Sporulation protein YqfC, from Bacillales, presented a site built mostly from strands, where nonpolar side chains lay among charged groups and backbone amides. The chemical problem for a 63-residue helical minibinder was to cover the greasy surface without burying polar groups that had no partner.

Target sequence: MSRMSRKLRKWASETLELPQDILFDLPRLTLIGSRQLYVENHRGVVDFTPDQLVLALAQGRLRVSGHDLIITSILPDQVSVEGHITDIQLEGTEEGS

Starting binder: SPEEEKEIAKMLAKELNMIQQIAREGDKEEKEVAREILKELYRQFPGYFLPEFVEKLLERLKQ

Predicted complex (target, then binder):
Amino acid sequence: MSRMSRKLRKWASETLELPQDILFDLPRLTLIGSRQLYVENHRGVVDFTPDQLVLALAQGRLRVSGHDLIITSILPDQVSVEGHITDIQLEGTEEGS
Amino acid sequence: SPEEEKEIAKMLAKELNMIQQIAREGDKEEKEVAREILKELYRQFPGYFLPEFVEKLLERLKQ
Repeated sequence: MSRMSRKLRKWASETLELPQDILFDLPRLTLIGSRQLYVENHRGVVDFTPDQLVLALAQGRLRVSGHDLIITSILPDQVSVEGHITDIQLEGTEEGS
Repeated sequence: SPEEEKEIAKMLAKELNMIQQIAREGDKEEKEVAREILKELYRQFPGYFLPEFVEKLLERLKQ
């Protein structure tokens, strides 16, 4: 086992004492130009039309606006979309300080 | 398997795009078929679709 593997095991051990939902609740968005978007760790598709994709998140919603939007891949917590993306909006994601 | 999961993900995406197009532009018979397909997809793939989304699509596929 490498030293990196040992550090990874230590990190994993410490992480496993916490609920996994807290550690992996954050959505990850990968936008490639204005044409391709990958979203990971979402909580489901709320709505989809050629002009909007709406995803539930652990906290709030993600609204993707554009035209000619198509879903190219869908999993329970991952989605790929292509088209002409004009706006990406996080709704209701901040808690009051 | 990871490869099968990716192919299912692509197939489901194609089905959803078709259902969405029918909801916008389909005639009454096409919408009836799309509703049955959507219900079957929801039944066969638990956890892939929020109930809220399925309800919205089913409503758009009426009349």

All structures and outcomes here were computed, so each verdict came from a predicted interface and none from an experiment. Each round altered the parent, meaning the best binder so far, and was judged against it. Substitutions always refer to the binder.

Round 1 made F49Y in the binder's loop, where the phenylalanine had only grazed target I74. With the hydroxyl introduced, binding was predicted to weaken. The tyrosine rested against I74 and binder R60 gained a hydrogen bond to the backbone of target F48, while binder Q20 left target T49. These contacts did not clearly explain the decline.

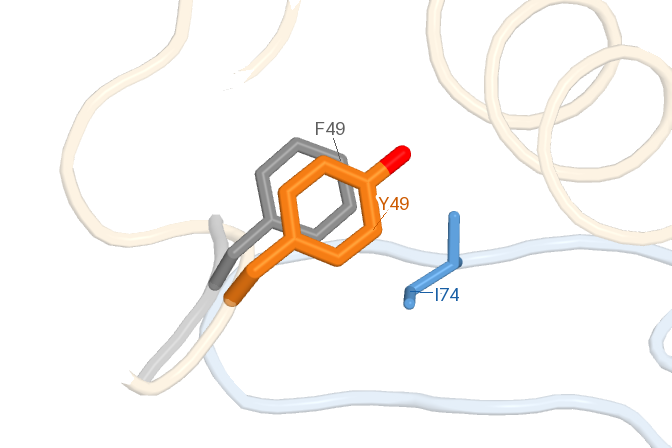
F49Y beside target I74, with the old side chain in gray, the new one in orange and the target in blue. These views use one predicted model apiece and draw its polar contacts as dashes; the text counts only contacts that most of the models share.

Round 2 made K10I in helix 1, where the lysine had brushed target T72 and S73. Swapping in isoleucine left an about equally good binder in the prediction, and the parent stayed. The new side chain was just as marginal a contact, which suggested that this position contributed little.

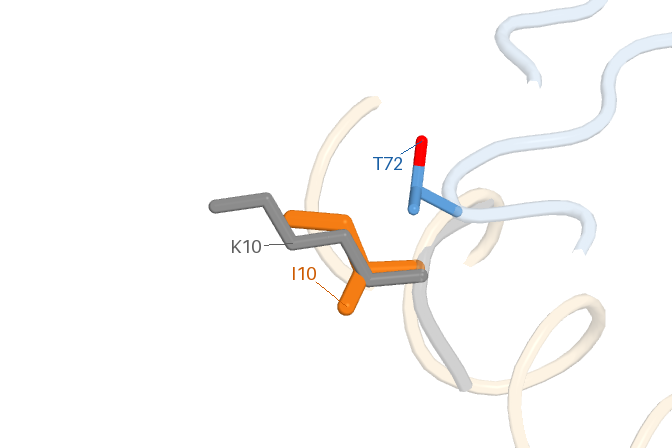
K10I shown with target T72.

Round 3 made Y48Q, replacing a loop tyrosine that lay against target I74, L75 and P76. The computed effect was unfavorable. Glutamine still reached L75 and P76 but not I74. A flexible, polar amide was probably a poorer cover for this nonpolar patch than an aromatic ring.

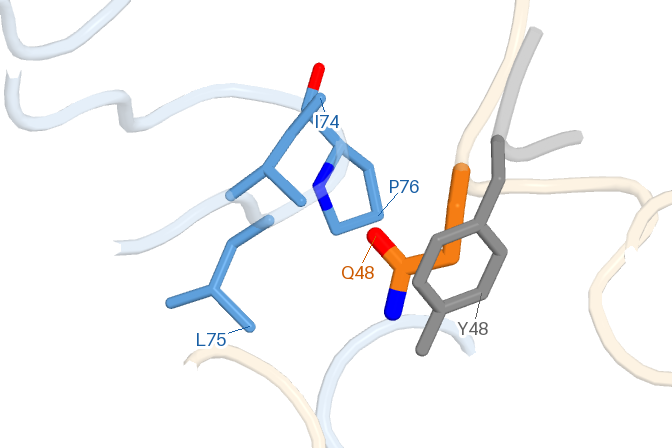
Y48Q shown with target I74, L75 and P76.

Round 4 made E52Y in helix 3, where the glutamate had formed a salt bridge with target R61. The substitution was modelled as roughly binding-neutral and was not kept. Tyrosine leaned on target V46, and binder K56 formed a salt bridge with target D47, which together may have offset the lost ion pair.

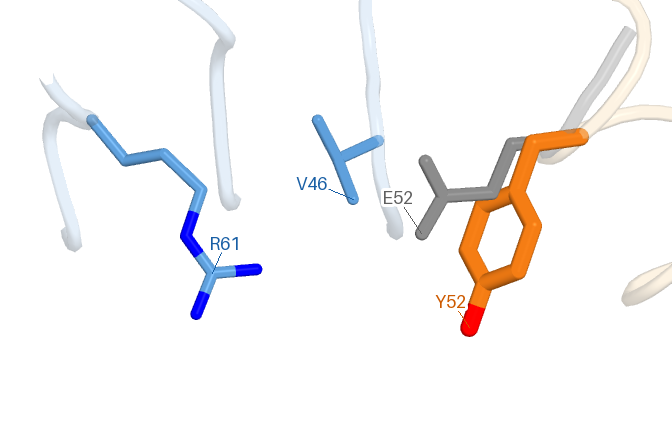
E52Y shown with target V46 and R61.

Round 5 made L50E in the loop, where the leucine had covered target G44, V45 and V46. Once glutamate was introduced, predicted binding weakened. It touched the same residues and added a backbone hydrogen bond with V45, but stripping water from a carboxylate beside valines likely cost more than that bond returned.

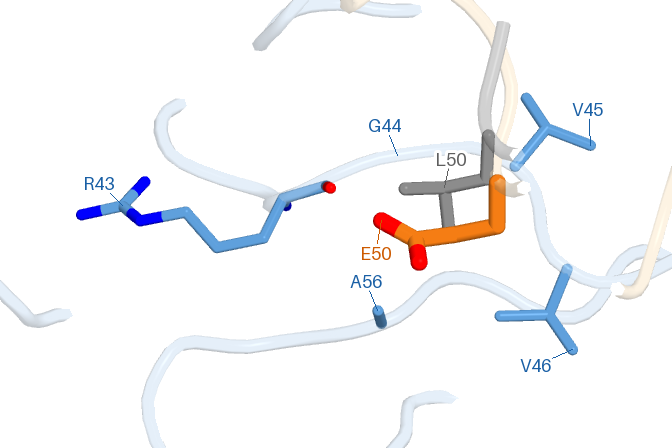
L50E shown with target R43 through V46 and A56.

Round 6 combined E52L and R60M in helix 3, whose original residues had formed salt bridges with target R61 and D47, respectively. Swapping in the pair left a far weaker predicted binder. Neither new side chain held a steady contact, and binder Q20 lost target P50, although binder K56 paired with D47. Giving up both original bridges was a plausible cause, but the share of each substitution was unresolved.

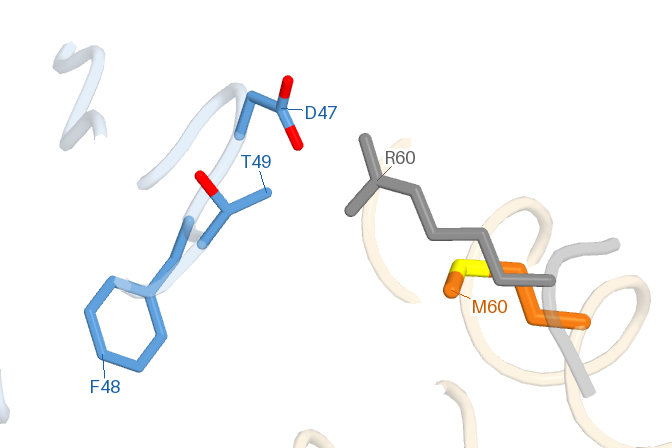
R60M shown with target D47, F48 and T49.

Round 7 combined L50M and F53A. The leucine had lain along target G44 to V46, and the helix 3 phenylalanine along target V45 to F48. The pair was predicted to be unfavorable. Methionine added target A56 and a backbone hydrogen bond with V45; alanine made a backbone hydrogen bond with V46 but no longer reached D47 or F48. Binder N17 also lost target I70. The missing ring may have left the strand poorly covered, though neither substitution was tested alone.

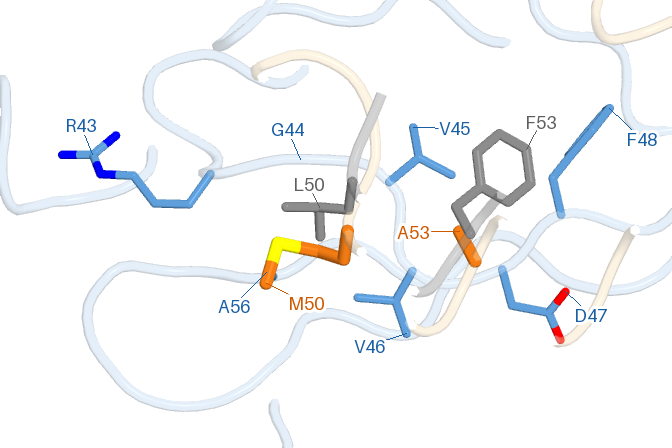
L50M and F53A shown with target R43 through F48 and A56.

Round 8 made Y48W, returning to the loop tyrosine over target I74, L75 and P76. This was a predicted gain for binding, and the variant became the parent. Tryptophan contacted L75 and P76 but not I74, just as glutamine had, so the contacts alone could not explain their opposite outcomes. A broad aromatic face probably suited the leucine and proline better.

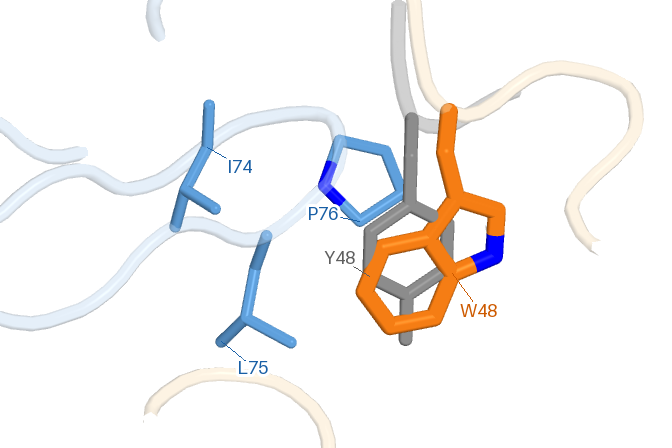
Y48W shown with target I74, L75 and P76.

Round 9 made F53Y, at the ring spanning target V45 to F48. With tyrosine introduced, modelled binding weakened sharply. The ring kept the same neighbors, while binder W48 gained target I74 and binder E52 lost its contact with target V46. Such modest shifts hardly explained the size of the drop; the hydroxyl may have lacked room or a hydrogen-bonding partner.

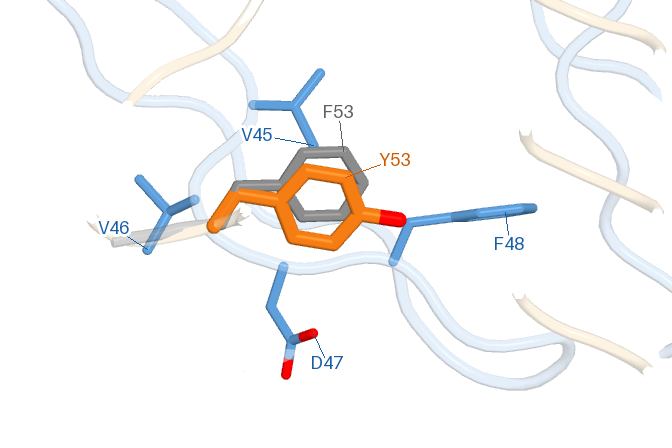
F53Y shown with target V45 through F48.

Round 10 made A9G in helix 1, where the alanine had touched target L75 and shared a backbone hydrogen bond with target I74. Swapping in glycine left predicted binding about the same, so the parent was retained. The L75 contact disappeared but the hydrogen bond survived, suggesting that the methyl group was dispensable.

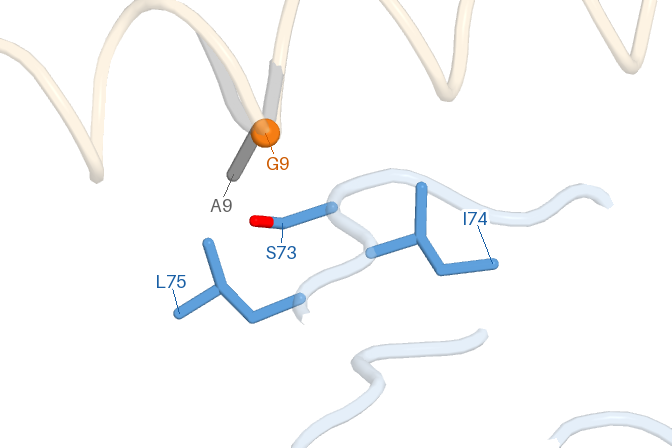
A9G shown with target S73, I74 and L75.

Round 11 combined L50N in the loop with K56H in helix 3. The leucine had covered target G44 to V46, and the lysine had rested on target D47. The computed effect was strongly unfavorable. Asparagine retained only G44, histidine had no stable partner, and binder E52 lost target V46 and R61, although binder W48 gained target I74. A short polar residue at position 50 may have loosened this side of the interface, but the histidine could also have contributed.

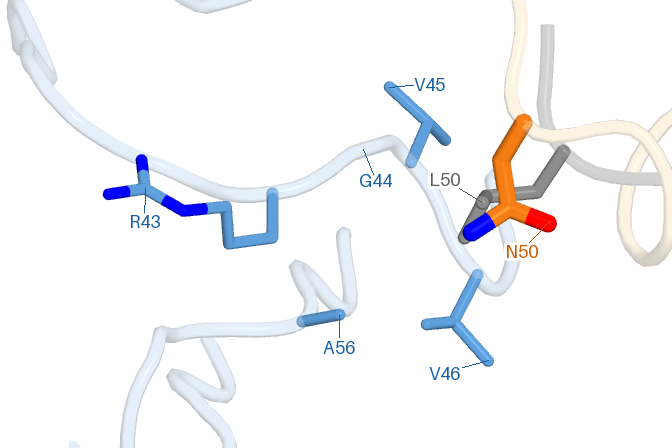
L50N shown with target R43 through V46 and A56.

Round 12 combined Q20A and W48Y. The helix 1 glutamine had contacted target F48, T49 and P50, and the tryptophan target L75 and P76. The pair was a gain for predicted binding and was carried forward. Alanine touched only F48, and tyrosine kept L75 and P76. Binder N17 settled against target I71 and binder R24 formed a salt bridge with target D51, while binder K56 approached the like charge of target R61.

Because position 48 had reverted, the new parent differed from the start by Q20A alone, which tied its advantage over the start to the alanine. The smaller side chain probably let helix 1 seat more closely.

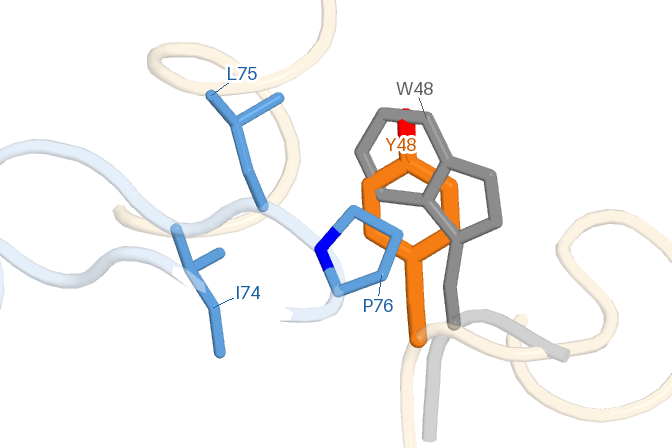
W48Y shown with target I74, L75 and P76.

Round 13 made A9V, at the alanine that touched target L75 and hydrogen-bonded to the backbone of target I74. When valine was introduced, binding was predicted to weaken. It contacted target S73, I74 and L75, and binder Y48 gained I74, but the backbone hydrogen bond was gone. Since glycine had been tolerated, the branched side chain likely held the two backbones too far apart.

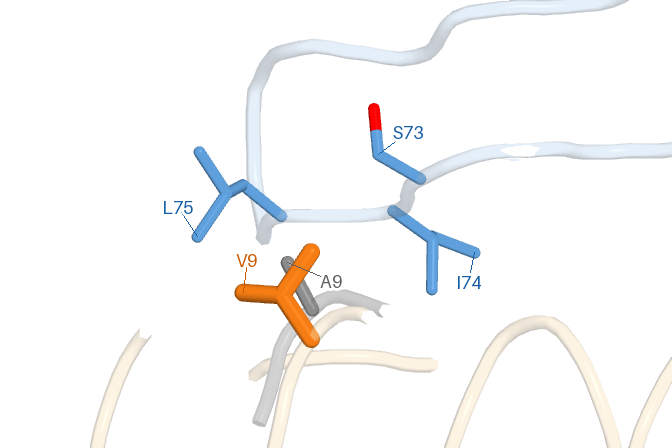
A9V shown with target S73, I74 and L75.

Round 14 made L57M in helix 3, where the leucine had made no lasting contact with the target. Swapping in methionine left a stronger predicted binder, which became the parent. The methionine itself only skimmed target F48. However, binder L12 and Y48 both gained target I74, and Y48 formed a backbone hydrogen bond with target V45, while binder L50 lost its packing against V45. The benefit seemed indirect, perhaps because a flexible side chain let the helices and loop adjust.

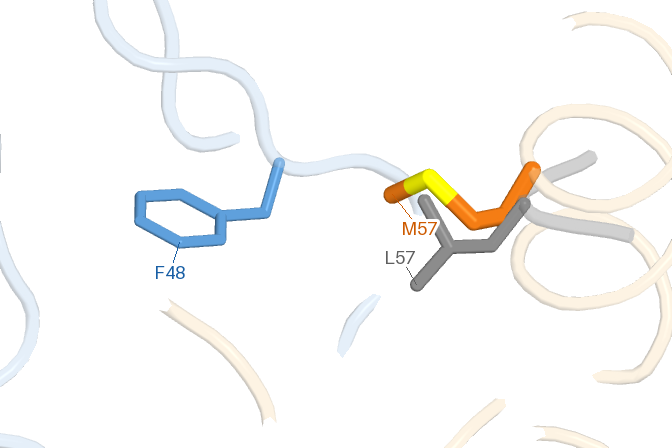
L57M shown with target F48.

Round 15 combined E5D and L12Q in helix 1, where the old residues had lain against target L75 and I74, respectively. The modelled effect was unfavorable. Both replacements kept only a glancing contact with those partners. Shortening one side chain and making the other polar probably uncovered part of the nonpolar strand, though the two effects could not be separated. Binder L50 also lost target A56.

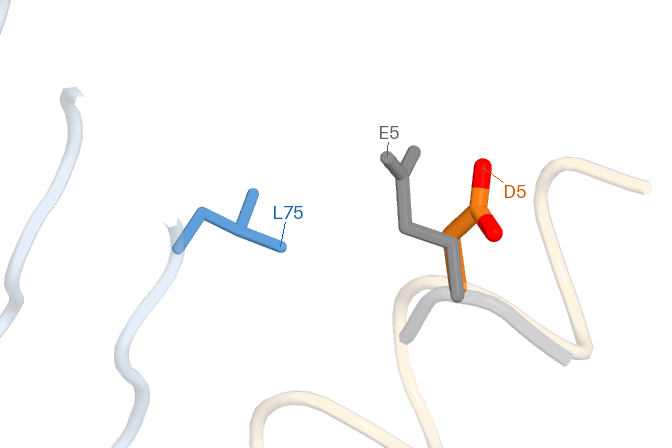
E5D shown with target L75.

Round 16 made Q21H in helix 1, where the glutamine had just reached target P50. It was predicted to be about binding-neutral and was not adopted. Histidine made no persistent contact, consistent with a position at the rim of the site.

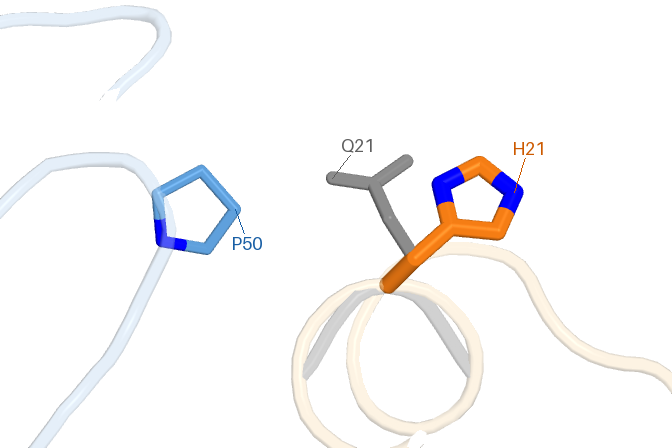
Q21H shown with target P50.

Round 17 made F53V. In this parent, the phenylalanine covered target V45, V46 and D47 and shared a backbone hydrogen bond with V46. With valine introduced, computed binding weakened greatly. Those contacts persisted, but binder L12 lost target I74, binder F49 lost target V45, and binder Y48 lost its backbone hydrogen bond with V45. The ring's bulk apparently supported the surrounding interface.

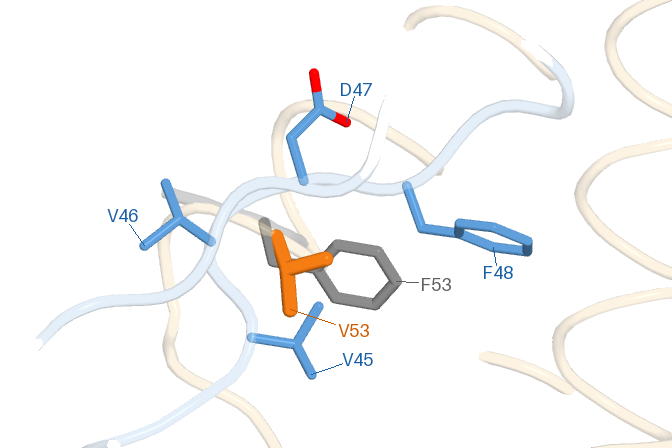
F53V shown with target V45 through F48.

Round 18 made A13H in helix 1, where the alanine had sat against target I71, T72 and S73. Swapping in histidine left a weaker binder in the prediction. It kept those neighbors, but binder E5 and A9 both lost target L75, and A9 lost its backbone hydrogen bond with target I74. The larger side chain probably levered the beginning of the helix off the strand.

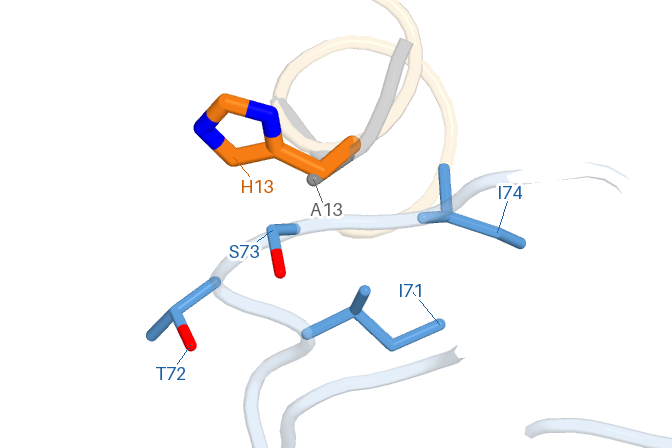
A13H shown with target I71 through I74.

The best design overall came from round 14. It carried Q20A and L57M, had a confidently modelled interface, and was predicted to bind far better than the start.

Final binder: SPEEEKEIAKMLAKELNMIAQIAREGDKEEKEVAREILKELYRQFPGYFLPEFVEKMLERLKQ

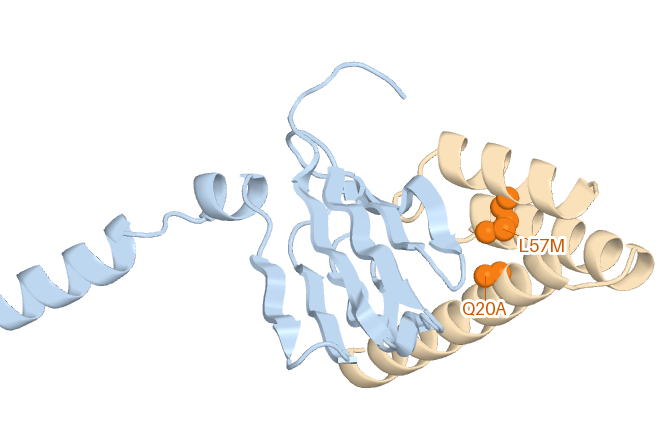
The whole final complex, with the target in pale blue, the binder in pale orange and the side chains from Q20A and L57M as orange spheres.

Taken together, the predictions favored close backbone approach and nonpolar cover over two stretches of the target. Along target I70 to L75, they favored small residues at binder positions 9 and 13, flanked by E5, L12, L16 and the hydrogen-bonding N17. Alanine was preferred to glutamine at binder position 20, facing target F48, and an aromatic ring suited binder position 48, over target L75 and P76.

Along target G44 to F48, they favored leucine at binder position 50 and especially phenylalanine at 53, with methionine nearby at 57. Binder R24, E52 and R60 supplied salt bridges to target D51, R61 and D47, respectively, although E52 could be traded for tyrosine. The predictions argued against bulk at binder positions 9 and 13, polar side chains at 50, an added hydroxyl at 49 or 53, a smaller residue at 53, and removing the charges at 52 and 60 together.